# Designing a minibinder against flavodoxin

The target was flavodoxin from Allobaculum.

Target sequence: MKSLVAYYSRTGENYFGGDIRTITEGNTEKAAKEIAKLTGADLFEIRQSDPYSDTYMTYIQQAQDDSNAHCRPKIENLPASLDEYDEIWLGFPIYWDTMPMAVFTFIDAYDWNGKIIHPFTTHEGSGLGRVPADLAKEAKGAIITQGLAIHASYVDRSKAQIDHGVKVSSTK

Starting binder sequence: MTAEDRRYERLGRRQERSMAEYRRLKAAGKTDSPEYKRALRFLGEFYASELGKYRRWKERKNQ

The predicted pose of the binder on its target:
């Protein structure tokens, strides 16, 4: 069995419970690296060819516009195939109770029948939102596990939560 | 009009005013002002906690 951690993450301005901070390593990126360390999985960053602004309010408007238009933003360096992976950890910050549109682009590129998806979100109060339902609809045939909802403001202190969630998910 | 409708209508109007204030003060270079920080704080909390619920409410009203 071989695993992939595919994640969408933001550097630049990020919301931290009433404050905006500029960060050089994304919150979801940190979680993805911890999961990859624990599982030995390969890492793939879902990176838009035309990235959103580093400025929080501008970025929010761009992402909201794409969501309202149901866009599928182009992604750089998409793997040609995921056939070698049985298990995918799929991570992103939660956007309006769902996935960023670039994550939909990633999902749309592959056949998910028989694959296991472990979602993990970073959030400031939304938990997993509608993500399980949206994944079930978009990644047809996948086995979607319970996943992890990680509070973005506390990701540096969430190692034990992540370690536990990985162990629980590994017992399938 | 329900209490829920009144709540989201007020929230939506506050978001519009806060965004206008944010844009105005940012363009004026007044990003250290109390007004800018208040606008940014409201907008950040709205987008983090309320926007998903607000969009679902609007969808229901437009059906």
């Amino acid at each position: 069995m071989k695993s992939l951690v595919a994640y969408y993450s933001r550097t630049g301005e990020n919301y931290f419970g009433g404050d905006i901070r500029t960060i050089t390593e994304g919150n979801t990126e940190k979680a993805a690296k911890e999961i990859a360390k624990l599982t030995g999985a390969d890492l793939f960053e879902i990176r838009q060819s035309d990235p959103y602004s580093d400025t929080y309010m501008t970025y929010i408007q761009q992402a909201q516009d794409d969501s309202n238009a149901h866009c599928r933003p182009k992604i750089e360096n998409l793997p040609a195939s995921l056939d070698e992976y049985d298990e995918i950890w799929l991570g992103f910050p939660i956007y309006w109770d769902t996935m960023p549109m670039a994550v939909f682009t990633f999902i749309d590129a592959y056949d998910w029948n028989g694959k296991i998806i472990h979602p993990f979100t970073t959030h400031e109060g939304s938990g997993l939102g509608r993500v399980p339902a949206d994944l079930a609809k978009e990644a047809k045939g996948a086995i979607i596990t319970q996943g992890l909802a990680i509070h973005a403001s506390y990701v540096d202190r969430s190692k034990a939560q992540i370690d536990h969630g990985v162990k629980v998910s590994s017992t399938k | 009009m329900t209490a829920e409708d009144r709540r989201y209508e007020r929230l939506g109007r506050r978001q519009e005013r806060s965004m206008a204030e944010y844009r105005r003060l940012k363009a004026a270079g007044k990003t250290d002002s109390p007004e800018y920080k208040r606008a940014l704080r409201f907008l950040g909390e709205f987008y983090a906690s309320e926007l998903g619920k607000y969009r679902r409410w609007k969808e229901r009203k437009n059906q």

All structures and effects described here came from computational prediction, and none was confirmed by experiment.

## The binder's two helices

In trial 1, the binder with R23V+R56Q was predicted to underperform the starting design, which remained the running best. The substitutions removed a positive charge from each helix. Neither design could be placed reliably on the target, so no contact explained the loss.

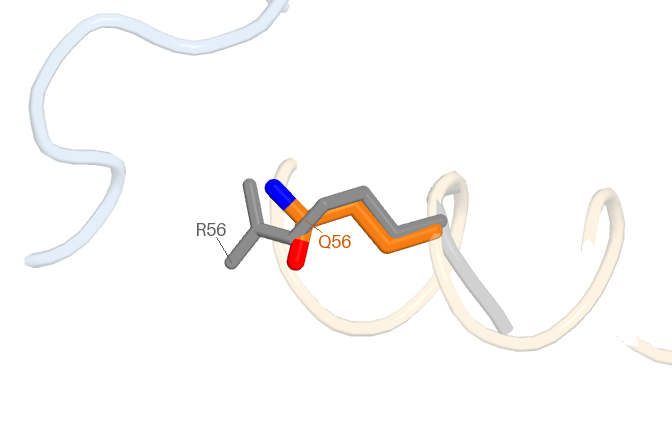
R56Q, with the old binder overlaid on the new pose, the old side chain gray and the new orange; target residues, blue in other close-ups, are too distant to appear. In every panel, a dashed line is a polar contact in that particular model; a bond that most other predictions lack is treated as absent in the text.

Due to Y47I+R55F+R56K in trial 2, the modelled interaction was undermined. On the second helix, an aromatic ring became a branched aliphatic group, one arginine became aromatic, and another kept its charge as lysine. The binding geometry stayed uncertain, and the effects could not be separated.

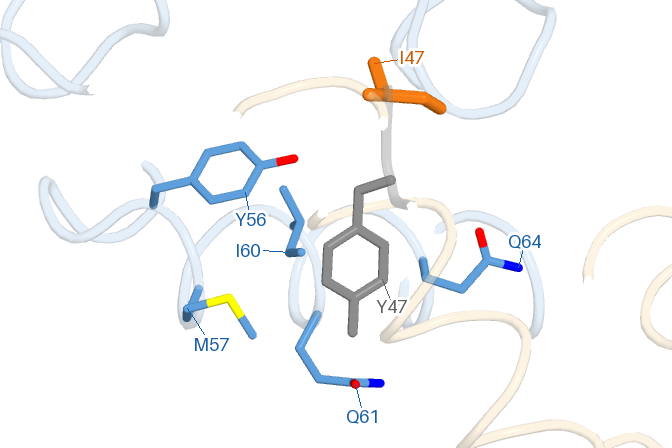
Binder substitution Y47I with target Y56, M57, I60, Q61 and Q64.

In trial 3, R55H left the design a weaker predicted binder. A long, positive side chain on the second helix gave way to a shorter, mostly neutral ring. Without a dependable model of the complex, the cause was unclear.

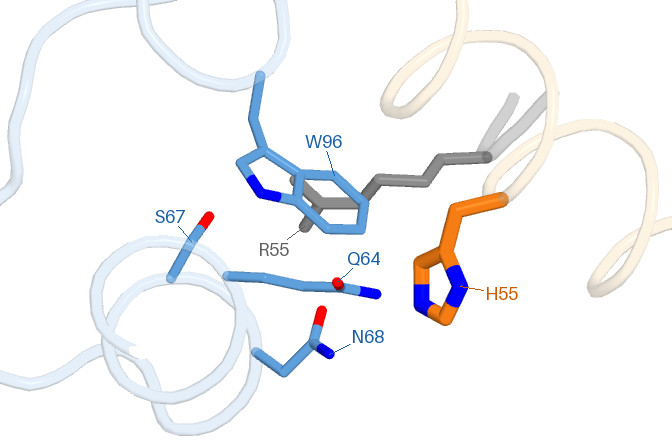
Binder substitution R55H with target Q64, S67, N68 and W96.

The binder with K26H, in trial 4, roughly matched the running best in predicted binding. Exchanging this first-helix lysine for histidine did not settle the binder onto a site, and the substitution was not kept.

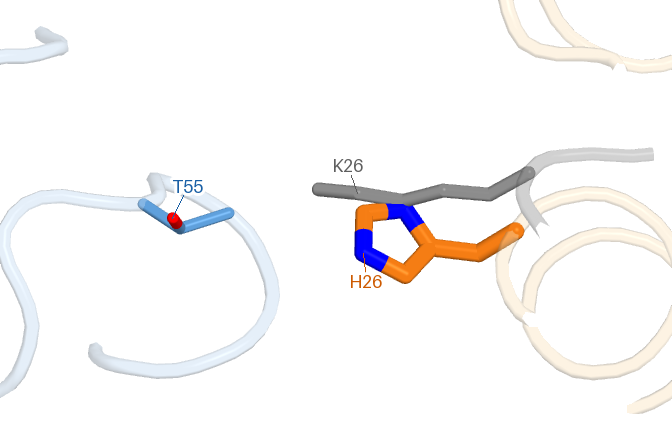
Binder substitution K26H with target T55.

Due to L40A+Y47F+R55G in trial 5, the computed interaction was weakened. All three substitutions trimmed side chains on the second helix, and glycine tends to loosen helices, but there were still no trustworthy contacts to interpret.

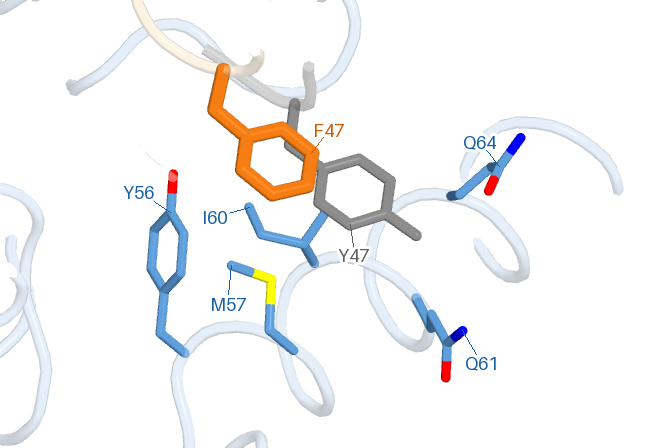
Binder substitution Y47F with target Y56, M57, I60, Q61 and Q64.

In trial 6, G44E+Y47M made for a weaker binder in the prediction. The second helix gained a negative charge and traded a ring for a flexible chain. Its placement remained unresolved, and the starting design was retained.

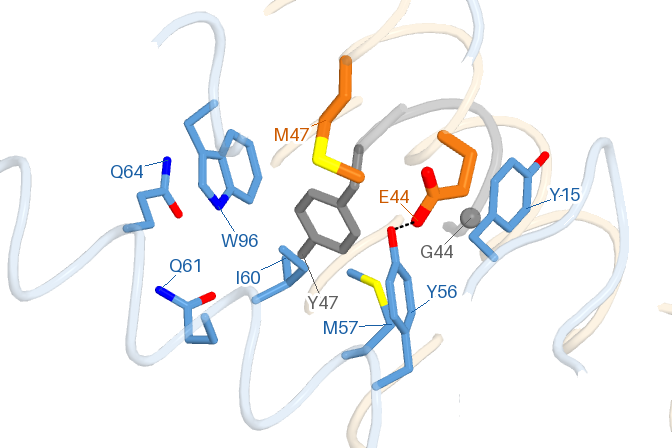
Binder substitutions G44E+Y47M with target Y15, Y56, M57, I60 and W96.

## The second helix opposite target Y15 and W96

The binder with G44A+S49V, in trial 7, was predicted to outbind the running best and took its place. The previously uncertain complex now had a defined arrangement. Binder A44 nestled against target Y15, I20 and Y56 and made a backbone hydrogen bond to Y56, while binder V49 lay against target Y15 and E124. Alanine probably steadied the helix, and both substitutions added nonpolar surface suited to the target's Y15 ring, but neither could be credited alone.

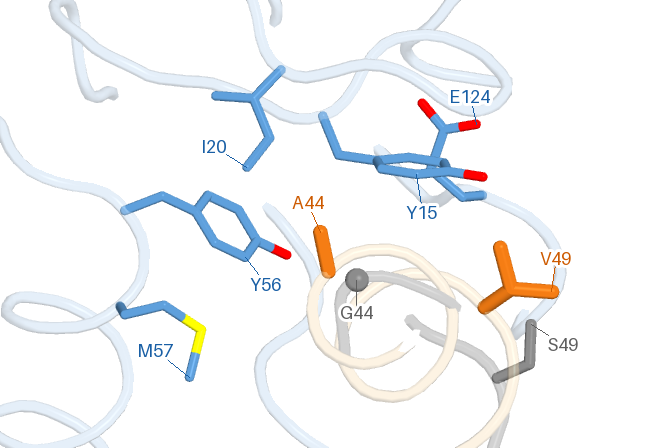
Binder substitutions G44A+S49V with target Y15, I20, Y56 and E124.

Due to A44Y+Y47L in trial 8, the predicted interaction was severely undermined. Binder A44 had fitted among target Y15, I20 and Y56, and binder Y47 had rested on target M57 and I60. Afterwards, the binder could no longer be placed with confidence. Tyrosine was plausibly too large for the alanine's space, though losing the ring at position 47 may also have mattered.

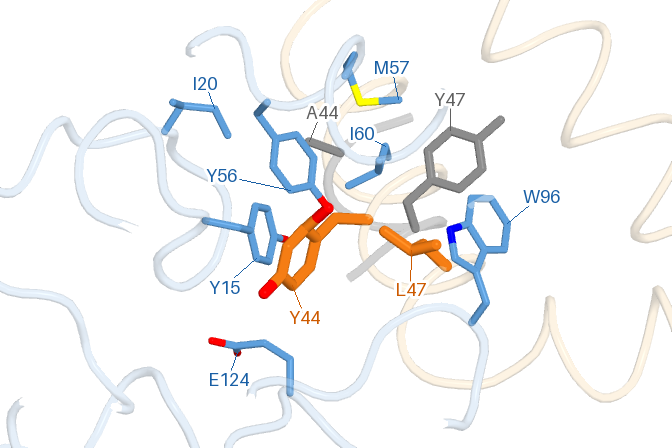
Binder substitutions A44Y+Y47L with target Y15, I20, Y56, M57 and I60.

In trial 9, Y47Q+L51A left the binder with weaker expected binding. Binder Y47 had covered target M57 and I60, and binder L51 had met target W96, whereas the variant had no reliable placement. A polar amide and a small methyl group probably covered this hydrophobic surface poorly.

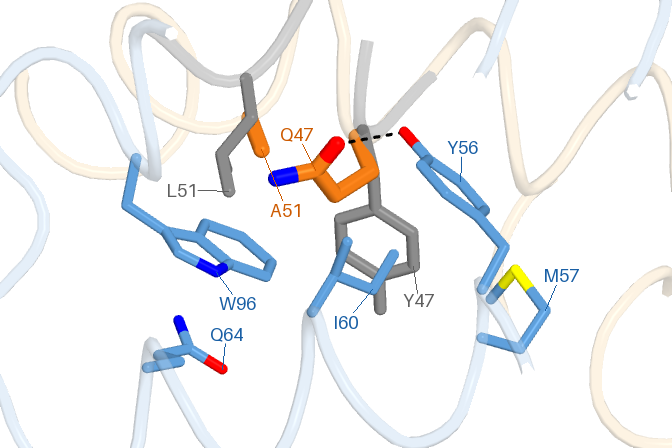
Binder substitutions Y47Q+L51A with target M57, I60 and W96.

The binder with R55K, in trial 10, was predicted to be about level with the running best and was not adopted. The arginine had leaned on target W96, while the lysine kept the charge but only grazed target N68. The arginine's contact with the tryptophan therefore seemed to contribute little in this design.

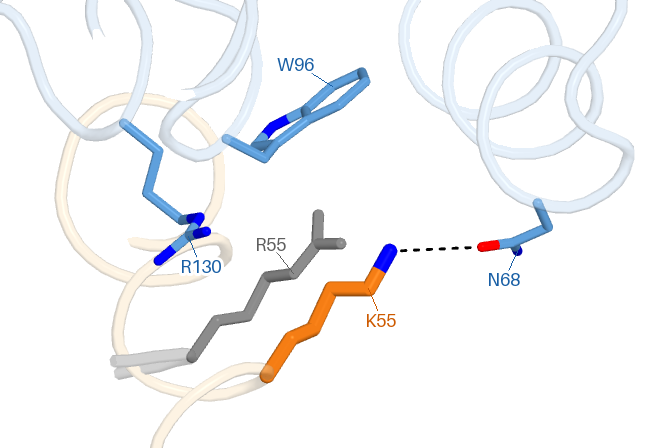
Binder substitution R55K with target N68, W96 and R130.

Due to E45Y in trial 11, the modelled interaction was reinforced, giving a new running best. Both side chains at this second-helix position lay against target Y15. An aromatic ring probably suited that tyrosine better than a carboxylate, which is costly to shield from water. The gain came even though binder A48 lost its contact with target E124.

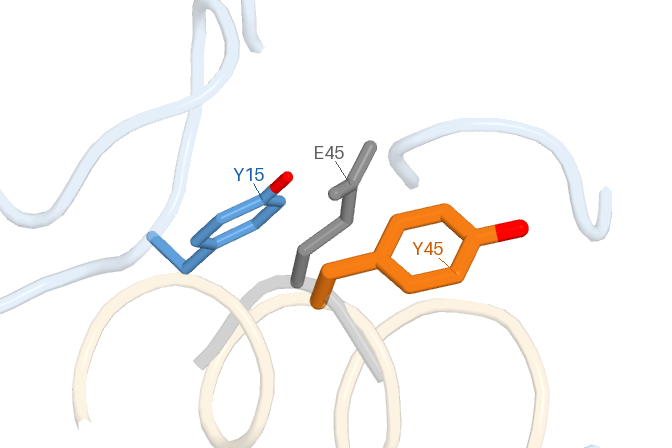
Binder substitution E45Y with target Y15.

## The flanks near target D97 and I20

In trial 12, G52I+R55M left the design about as good a predicted binder, and the pair was not kept. Binder G52 had only brushed target W96, whereas I52 reached target loop residues D97, S126 and G129. Binder position 55 exchanged faint contacts with target Q64 and N68 for packing against D97. Binder Y47 gained packing against target W96 but lost a backbone hydrogen bond to it. The added contacts brought no net benefit, perhaps because they set nonpolar groups against largely polar loops.

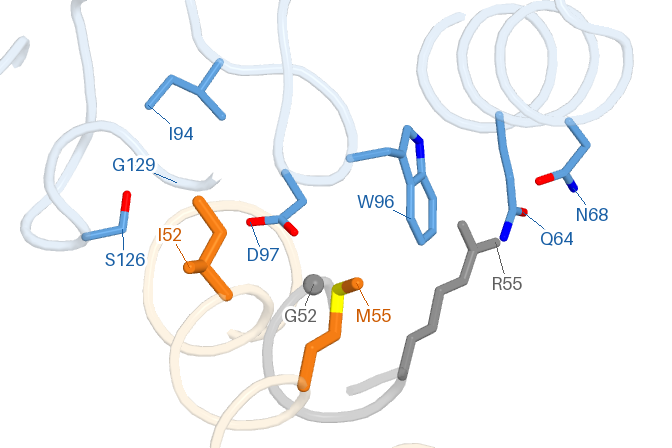
Binder substitutions G52I+R55M with target W96, D97, S126 and G129.

The binder with R41F, in trial 13, fell short of the running best in predicted binding. On the second helix, R41 had donated a hydrogen bond to the backbone of target G18. Phenylalanine, which cannot do so, rested on target I20 instead. Binder Y47, A48 and V49 gained packing against target W96, E124 and Y15, respectively, while Y47 lost its backbone hydrogen bond to W96. The lost hydrogen bonds may have outweighed the extra packing.

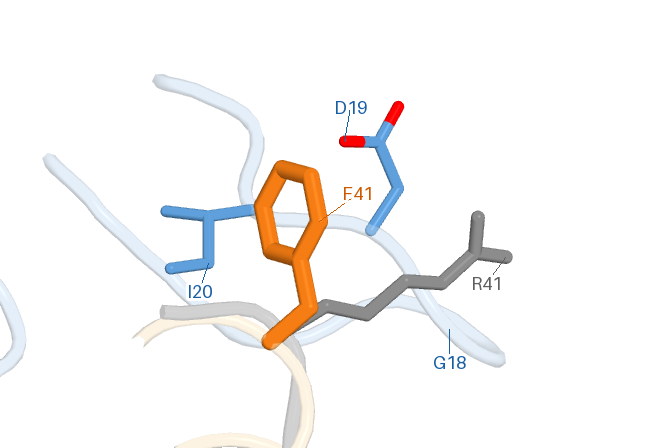
Binder substitution R41F with target G18, D19 and I20.

Due to L40K+L51V in trial 14, the computed interaction was strengthened, and both substitutions were carried forward. Binder L40 had contacted target I20 and M57, while K40 kept only M57, presumably through its aliphatic stem. The smaller V51 retained the contact with target W96. Elsewhere, binder R55 settled against W96 and binder E59 formed a salt bridge with target R130, while binder Y47 lost its M57 contact and its backbone hydrogen bond to W96. This suggested a shift in how the helix sat, which could not be assigned to either substitution alone.

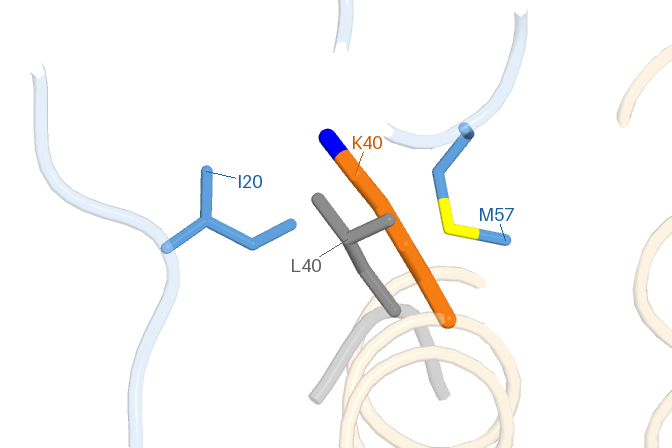
Binder substitution L40K with target I20 and M57.

## The patch around target Y15, Y56 and M57

In trial 15, A44V left the design a weaker predicted binder. Valine kept the alanine's contacts with target Y15, I20 and Y56, including the backbone hydrogen bond, and binder V49 gained contact with Y15. The contacts thus did not explain the loss. The branched side chain may have crowded the site or suited the helix less well.

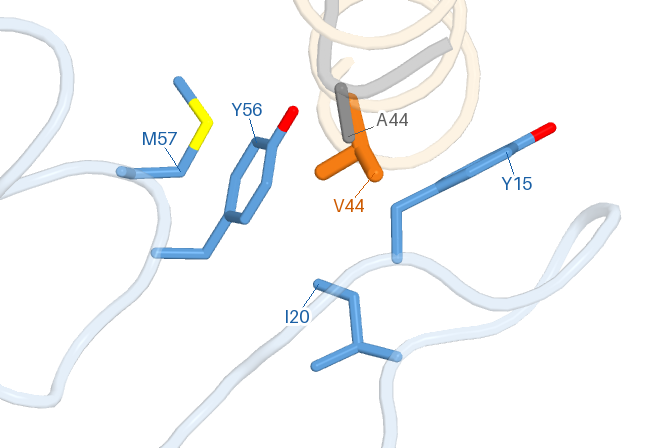
Binder substitution A44V with target Y15, I20, Y56 and M57.

The binder with L43F+E59P, in trial 16, was predicted to underperform the running best by a wide margin. Binder L43 had lain against target M57, and binder E59 had paired with target R130, but the variant had no well-defined position on the target. A bulky ring beside M57, a helix-disrupting proline in place of the salt bridge, or both could have been responsible.

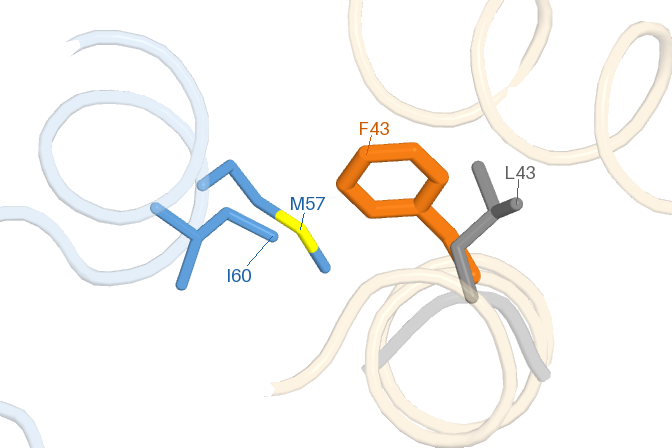
Binder substitution L43F with target M57 and I60.

Due to A48V in trial 17, the modelled interaction was greatly undermined. Binder A48, midway along the second helix, had sat against target Y15. Adding just two methyl groups left the arrangement of the complex uncertain, which suggested that the helix approached the target too closely here to admit a branched side chain.

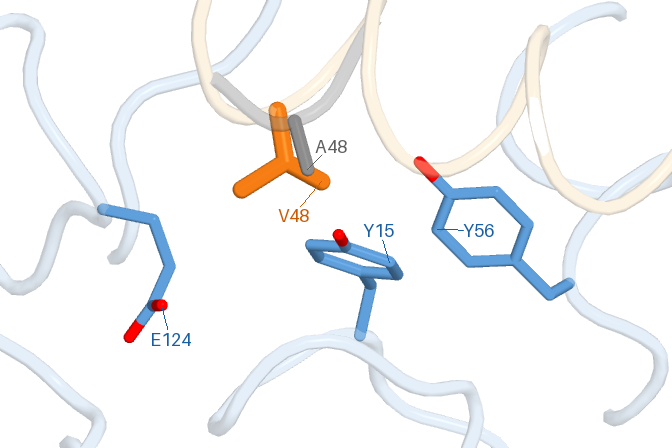
Binder substitution A48V with target Y15, Y56 and E124.

## The surface around the target's W96 loop

In trial 18, K53P+R55L+E59A left the design a stronger predicted binder, and it became the running best. Binder K53 had skimmed target G125, and P53 made similarly light contacts with D97, G125 and S126. Binder L55 took over the arginine's contact with target W96, while A59 gave up the salt bridge to target R130 and had no consistent partner. Leucine may have suited the tryptophan's nonpolar face, and proline may have reshaped the helix, but their contributions were not isolated.

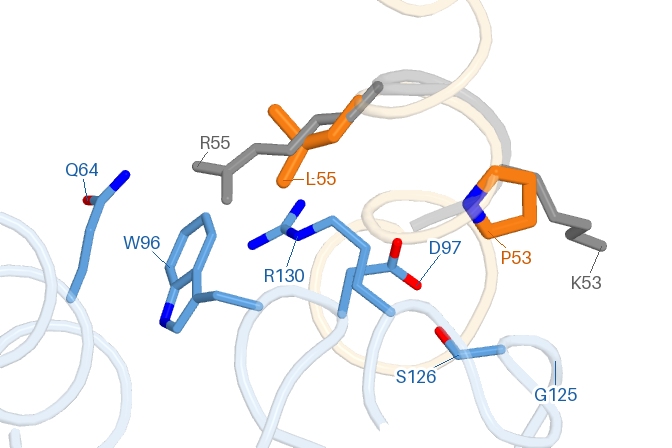
Binder substitutions K53P+R55L with target W96, D97, G125, S126 and R130.

The binder with Y47F+A48P, in trial 19, fell far below the running best in predicted binding. Binder F47 kept the tyrosine's contacts with target I60 and W96, and binder P48 kept the alanine's contact with target Y15 while adding E124. These contacts did not account for the drop. A mid-helix proline may have distorted the backbone, although loss of the tyrosine hydroxyl could not be excluded as a cause.

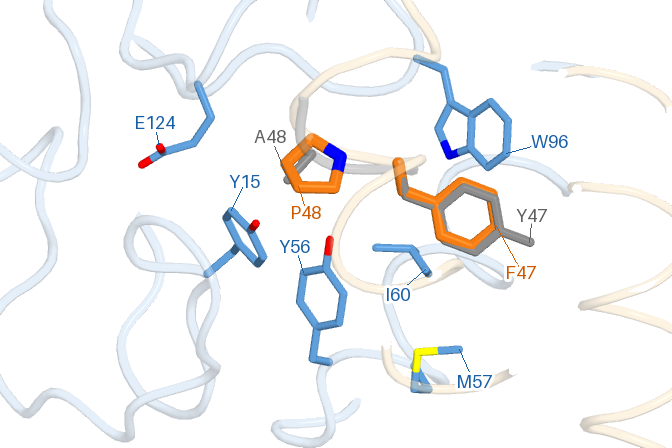
Binder substitutions Y47F+A48P with target Y15, I60, W96 and E124.

## The interface as a whole

The best design overall came from trial 18. It carried L40K+G44A+E45Y+S49V+L51V+K53P+R55L+E59A, had a confidently modelled interface, and was predicted to bind far better than the start.

Final binder sequence: MTAEDRRYERLGRRQERSMAEYRRLKAAGKTDSPEYKRAKRFLAYFYAVEVGPYLRWKARKNQ

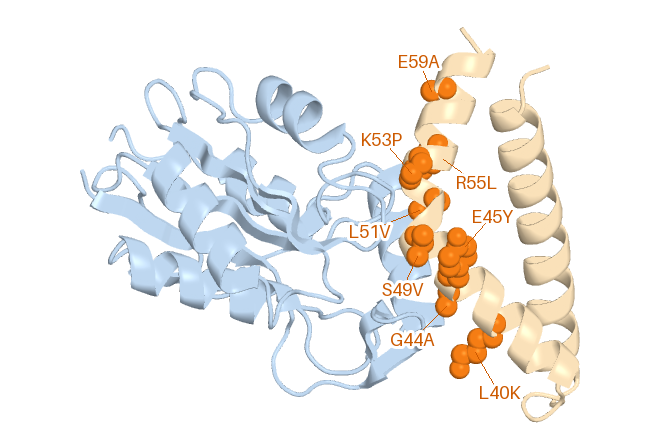
The whole final complex, with the target pale blue, the binder pale orange and side chains that differ from the start as orange spheres.

The predictions favored a largely nonpolar helix face running from target Y15 and I20, past Y56, M57 and I60, to W96. At its center they favored alanine at binder positions 44 and 48, both against target Y15. Tyrosine was preferred to glutamate at binder position 45, and V49 arrived together with A44, although neither Y45 nor V49 was among the final design's main contacts.

Around this center, the favored design used larger side chains with nonpolar surface. Binder Y22, K40 and L43 met target M57, binder Y47 spanned target I60 and W96, and the aliphatic V51 and L55 of the binder also covered W96. Binder R56 supplied a positive charge for a salt bridge with target D97. Every variant replacing binder Y47 or R56 fared worse, though always alongside other substitutions.

The predictions disfavored side chains larger than alanine at binder positions 44 and 48, and phenylalanine in place of binder R41. Proline appeared in losing combinations at positions 48 and 59 but in a winning one at 53, so its effect seemed to depend on context. Overall, they favored a close fit against the target's aromatic residues over simply adding contacts.